User: The target is an archaeal alpha-galactosidase NEW3 domain-containing protein, possibly a single domain of it.

Target sequence: MAIFDLFGKKEVPGEGLYVIYTSLHPFRLYSHKSDFVELEVSLQNVYSAELLTSLVVVVPKGIGFEQSVLSQQREIRVGQMKPGEEKRFKIPIWASQRTDRGAYVLRVYAVSHYHDYGHVLNEAKKEVRLRVE

Starting minibinder: QELDPGNKPYARIRLPDPDDDEDKGVSFVYDEKEGKFLVFFDGYVFPMSIDEARKVYKAALEYQEKNQ

Computed backbone of the complex, before any changes:
Amino acid sequence: MAIFDLFGKKEVPGEGLYVIYTSLHPFRLYSHKSDFVELEVSLQNVYSAELLTSLVVVVPKGIGFEQSVLSQQREIRVGQMKPGEEKRFKIPIWASQRTDRGAYVLRVYAVSHYHDYGHVLNEAKKEVRLRVE
Amino acid sequence: QELDPGNKPYARIRLPDPDDDEDKGVSFVYDEKEGKFLVFFDGYVFPMSIDEARKVYKAALEYQEKNQ
Repeated sequence: MAIFDLFGKKEVPGEGLYVIYTSLHPFRLYSHKSDFVELEVSLQNVYSAELLTSLVVVVPKGIGFEQSVLSQQREIRVGQMKPGEEKRFKIPIWASQRTDRGAYVLRVYAVSHYHDYGHVLNEAKKEVRLRVE
Repeated sequence: QELDPGNKPYARIRLPDPDDDEDKGVSFVYDEKEGKFLVFFDGYVFPMSIDEARKVYKAALEYQEKNQ
């Protein structure tokens, strides 16, 4: 039996963990020069209890979190988030002169943890589309 | 080992998706206050009786075995 069927047939709906809003400033990135855009992330704990939280941003090869574009993953250890608490983050997303033009999908994860960051409970995901020109 | 309030109050099972390279999973935490397991899956939390959580746990292990 597929586990997804077990959750799809539950009579009591689950309680959500996080809501993630994102925006890009500016919404286009130009690769002919070393340049960046700012990813703004608004993260809210919508669960009824405190959540130990990390924020993870993953980008495709060719873009990164610094001018060298060598890193495709960035983690921010947010700490304990109280029920209803909202936090905002500004994350630079870089291209190099060698970055191919096109559409790139950024993935933002809000991750909850059991006791410490070494133990994952679950996450919410938001996809963000970035144009590189 | 089976989920148990005292002996195994936490577990996480990876659930590979061949169509998605995300590291998805299901996690289980015993809530002593309510006497239930909290089952974390796909961005949601599902409170369950101990018996129901054990059924989900076994189903997750079966899925993992079938899908690597």

Model: All structures and outcomes here are model predictions, untested by experiment.

User: Does the L38→T mutant enhance binding to the target?

Model: No, it reduces predicted binding. On binder strand 3, L38 only grazes target Y47, and threonine makes no lasting contact. Binder F40 and D42 lose backbone hydrogen bonds to target N122, though binder Y44 gains one, so the cost may be indirect.

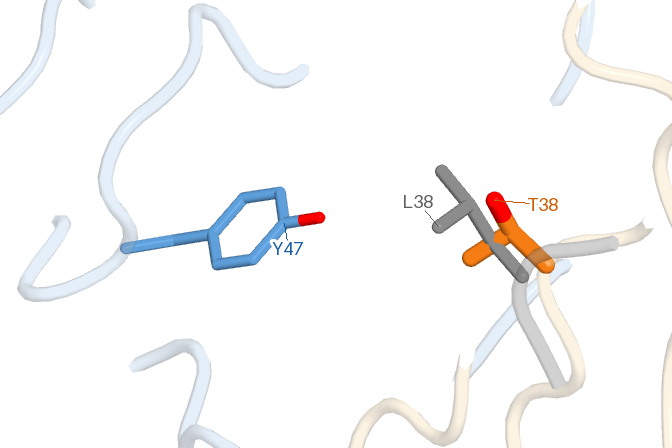
L38→T near target Y47, with the old side chain gray, the new one orange and target residues blue. In every panel, a dashed line is a polar contact in that particular model; the text follows the consensus of the predictions, so the two can differ.

User: With V39→A, F40→L and G43→Y, does the binder become less sticky?

Model: Yes, it is predicted to be less sticky. The smaller strand 3 residues keep their packing partners, but loop residue 43 loses its backbone hydrogen bonds to target L17, N122 and E123. That may matter, though no replacement is isolated.

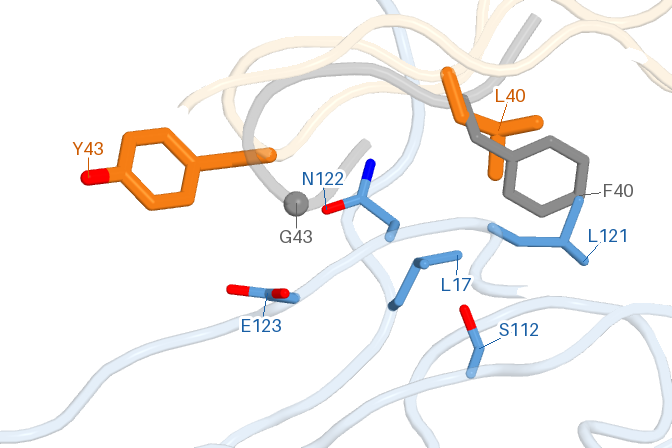
G43→Y and F40→L near target L17, L121, N122 and E123.

User: If V29→I goes in, is the complex more or less stable?

Model: Less stable, by prediction. Both strand 2 side chains rest against target Y114 and L121. Binder R12 gains a salt bridge to target E123, while binder F40 loses its bond to target N122. These contacts don't clearly explain the decline.

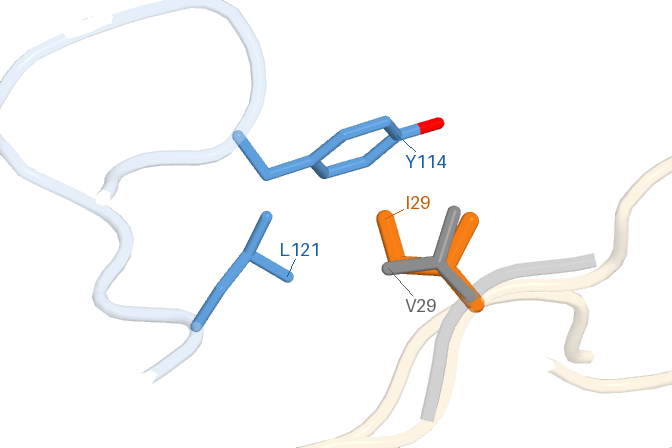
V29→I beside target Y114 and L121.

User: Does V45→W enhance binding?

Model: No, modelled binding weakens. On strand 4, tryptophan keeps valine's contacts and adds packing against target E15, which binder Y44 loses. The large ring may crowd its neighbor.

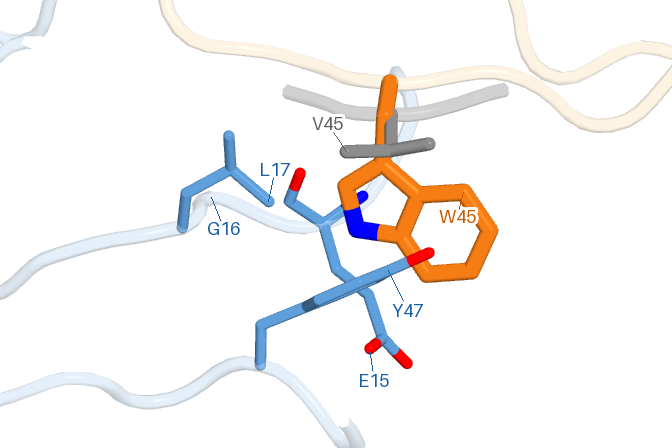
V45→W near target E15, L17 and Y47.

User: Do D21→W, G25→L and S27→W make the binder less sticky?

Model: Yes, far less in the prediction, with no reliable bound arrangement. Originally, loop residue D21 pairs with target R107, while G25 and S27 on strand 2 hydrogen-bond to the target's V120–N122 stretch. Bulky replacements plausibly obstruct this close approach.

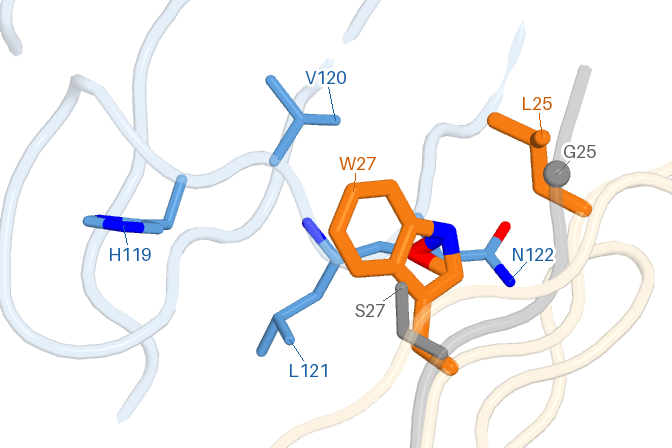
S27→W and G25→L near target V120, L121 and N122.

User: With R12→K, D42→N and G43→F, is the complex more or less stable?

Model: It is computed to be far less stable, and the binder's placement is uncertain. Binder R12 had bonded to target L121, and the 42–43 loop to target N122. Disturbing either attachment could contribute.

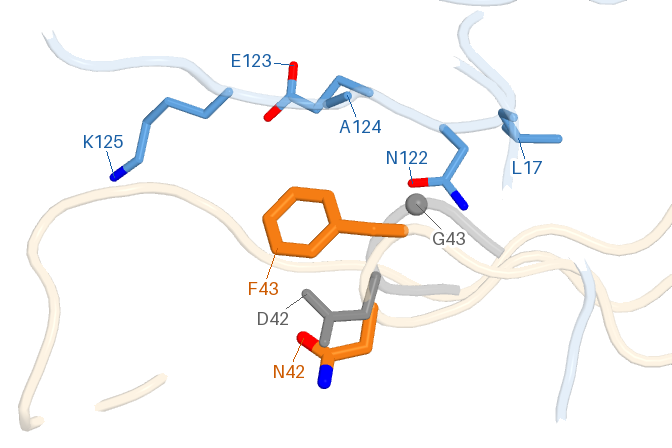
G43→F and D42→N near target L17, N122 and E123.

User: Does the E22→R mutant enhance binding?

Model: Yes, it enhances predicted binding and replaces the start as the running best. This loop residue trades a salt bridge with target K125 for one with E123 and lies against Y109. Binder D20 now engages target R107 and Y109, suggesting that a less uniformly acidic loop suits this patch of mixed charges.

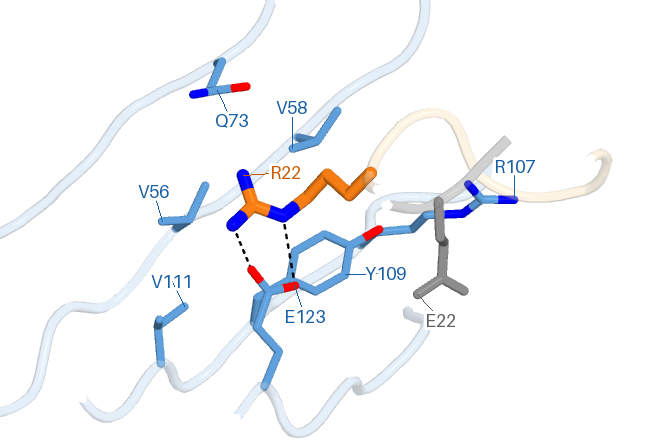
E22→R near target R107, Y109 and E123.

User: With L15→M, D42→L and M48→H added, is the binder less sticky?

Model: Yes, it is expected to be less sticky. Binder positions 15 and 48 still touch target I3 and F7, respectively. Residue 42 exchanges its bond to target N122 for packing against F4, and binder V56 leaves target F7. The new hydrophobic contact apparently cannot offset the combined changes.

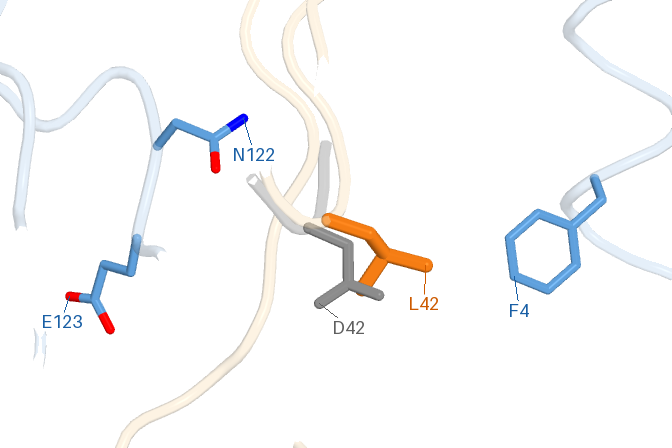
D42→L near target F4, N122 and E123.

User: Would R12→K, D20→T and F46→L make the complex more or less stable?

Model: Far less stable, the model predicts. Neutral threonine gives up binder D20's salt bridges to target R107 and K125. Binder residue 12 stops packing against target V120, and residue 46 shifts from target G14 to P13. Lost charge pairing is a plausible contributor.

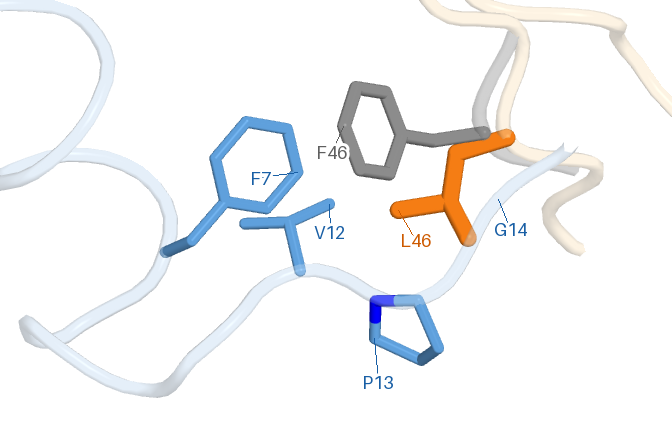
F46→L near target F7, P13 and G14.

User: Do L15→F, V45→A and F46→Y enhance binding?

Model: Yes, predicted binding improves, and all three join E22→R in the running best. On strand 1, F15 still meets target I3. On strand 4, A45 loses target L17 but keeps its backbone bond to E15, while Y46 adds target P13 to F7 and G14. The aromatic replacements may cover these nonpolar surfaces better, but individual contributions are unresolved.

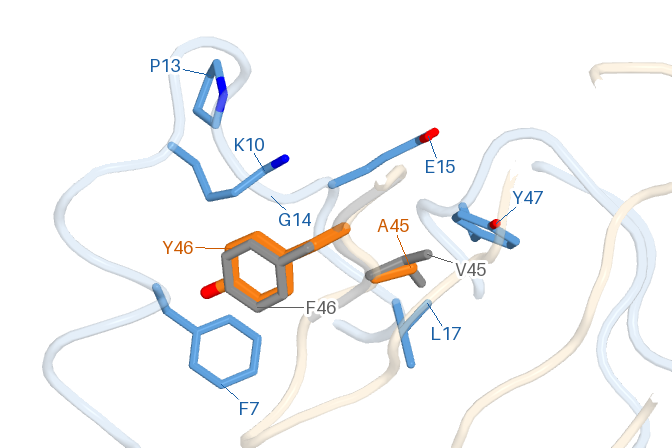
V45→A and F46→Y near target F7, P13, E15 and Y47.

User: With G43→R, does the binder become less sticky?

Model: No, it is modelled as about equally sticky, so the running best keeps glycine. Arginine preserves the loop's backbone bonds to target L17 and N122 and also reaches A124. A side chain seems acceptable here if those bonds survive.

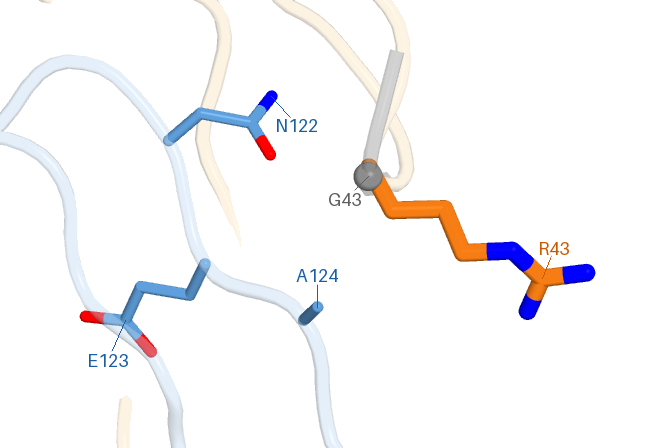
G43→R near target N122, E123 and A124.

User: If R12→L, R22→N and F40→D go in, is the complex more or less stable?

Model: Far less stable by prediction, without a dependable docking position. The mutant removes arginines that bonded to target L121 and E123. It also puts a charge where binder F40 met target L17 and L121, probably a costly place to bury one.

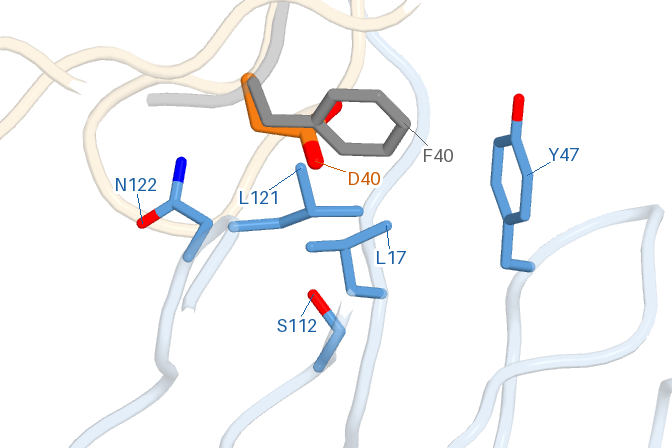
F40→D near target L17, L121 and N122.

User: Do Y10→Q, R22→N and F41→L enhance binding?

Model: No, computed binding falls sharply, and the new contacts are uncertain. Binder Y10 on strand 1 had covered target Y114 and H119–L121, and binder F41 on strand 3 had met target F4 and F7. Losing both rings and R22's charge may weaken several patches together.

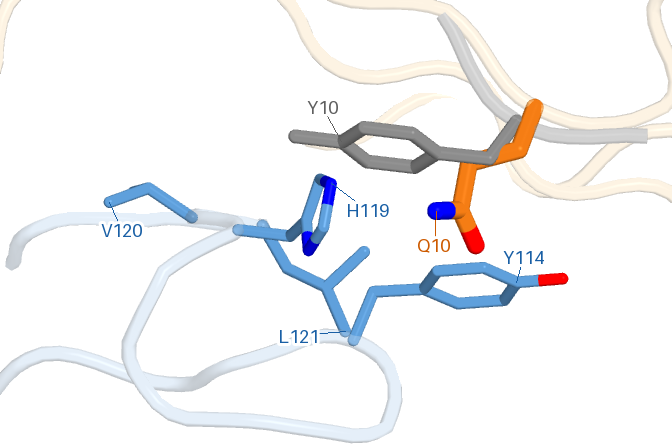
Y10→Q, overlaid on the earlier design's pose, near target Y114, H119, V120 and L121.

User: Is the binder less sticky with L38→I, F40→K and D42→A?

Model: Yes, far less according to the model, which cannot place it reliably. Previously, binder L38 brushed target Y47 and binder D42 bonded to target N122. A charge again replaces the F40 ring that met the target's leucines, a likely but unisolated cause.

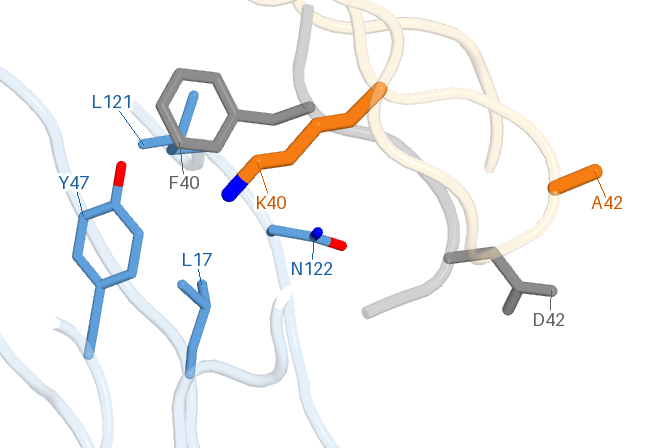
F40→K and D42→A near target L17, L121 and N122.

User: Would Y44→K leave the complex more or less stable?

Model: About equally stable in the prediction, and it isn't carried forward. On strand 4, lysine still lies along target G14 and E15, losing only G16, so the ring appears dispensable.

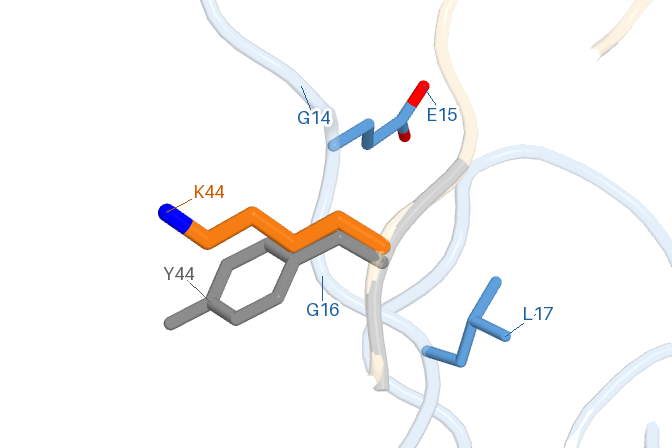
Y44→K beside target G14, E15 and G16.

User: Does R12→K alone enhance binding?

Model: No, it reduces predicted binding. On strand 1, arginine rests against target V120 and hydrogen-bonds to the L121 backbone, whereas lysine merely skims both. Arginine's reach and flat guanidinium group seem to matter beyond its charge.

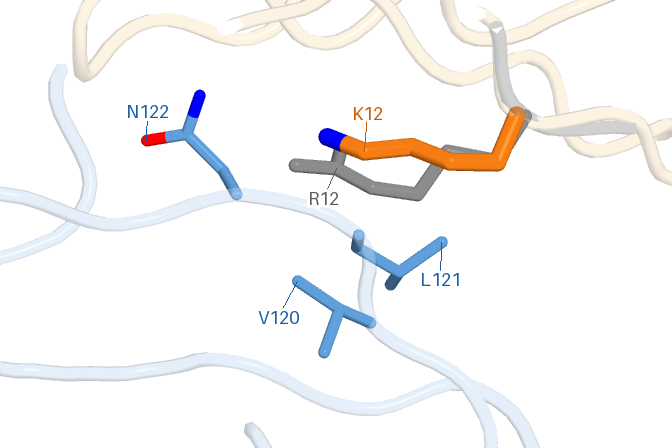
R12→K near target V120, L121 and N122.

User: With S27→M, does the binder become less sticky?

Model: Yes, it is predicted to be far less sticky. Methionine still touches target L121 but cannot replace serine's hydrogen bonds to the V120 and L121 backbone. Binder Y10 and R12 also lose contacts along this stretch, suggesting that the small hydroxyl anchors a tight fit.

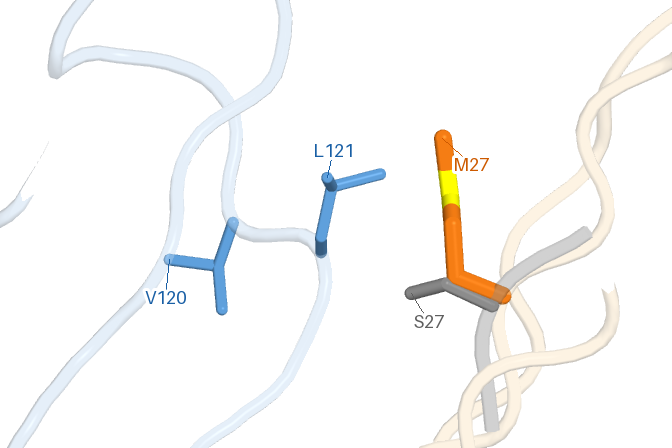
S27→M beside target V120 and L121.

User: With D42→E, A45→K and E52→R, is the complex more or less stable?

Model: Far less stable, as modelled. Binder K45 gains a salt bridge to target E15, but residue 42 loses its bond to target N122. Reversing the charge at 52, on the binder's helix, removes the bridge to target K10. The losses apparently outweigh the gain.

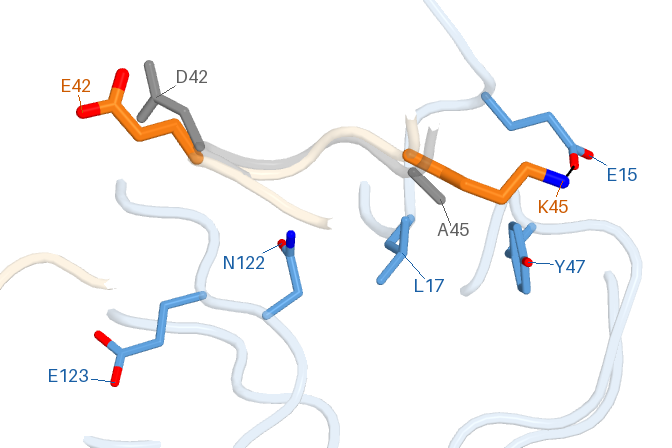
A45→K and D42→E near target E15, Y47 and N122.

User: Does A45→V enhance binding?

Model: No, predicted binding is essentially unaltered, so alanine stays. Valine regains target L17 and keeps the contacts with E15 and Y47. This suggests the earlier gain came from L15→F, F46→Y or both.

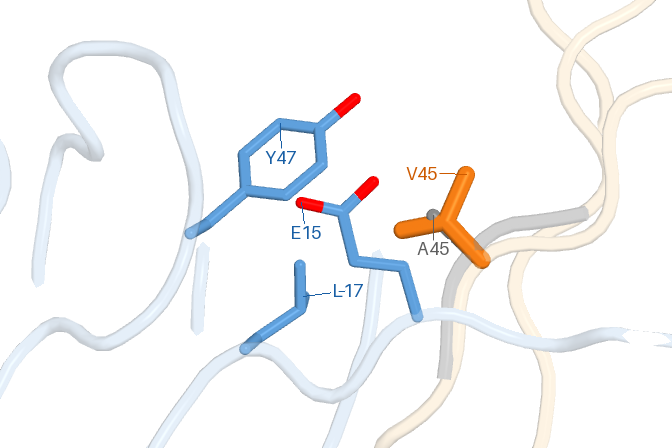
A45→V near target E15, L17 and Y47.

User: Which design is best overall?

Model: The mutant carrying L15→F, E22→R, V45→A and F46→Y, which is predicted to bind far better than the start, with a confidently modelled interface.

Final sequence: QELDPGNKPYARIRFPDPDDDRDKGVSFVYDEKEGKFLVFFDGYAYPMSIDEARKVYKAALEYQEKNQ

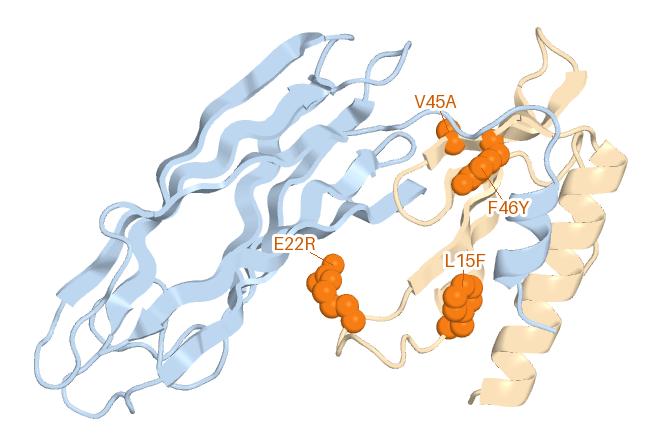
The final complex, with the target pale blue, the binder pale orange and side chains differing from the start as orange spheres.

User: What does this target want from a binder?

Model: The predictions favor hydrogen bonds to the target's V120–L121 backbone, from serine at binder position 27 and arginine at 12, alongside tyrosine at 10. They also favor a binder loop of mixed charge, with D20 facing target R107 and K125, and R22 facing target E123.

Combined replacements suggest, less directly, keeping binder F40 against target L17 and L121, aromatic residues at 15, 41 and 46 against the target helix bearing I3, F4 and F7, and an acid at 52 for target K10.

Binder position 43 tolerates arginine, 44 lysine, and 45 alanine or valine. The predictions favor preserving that region's backbone hydrogen bonds, retaining V29 and L38, and avoiding bulk at 27, tryptophan at 45, lysine at 12 and probably either charge at 40.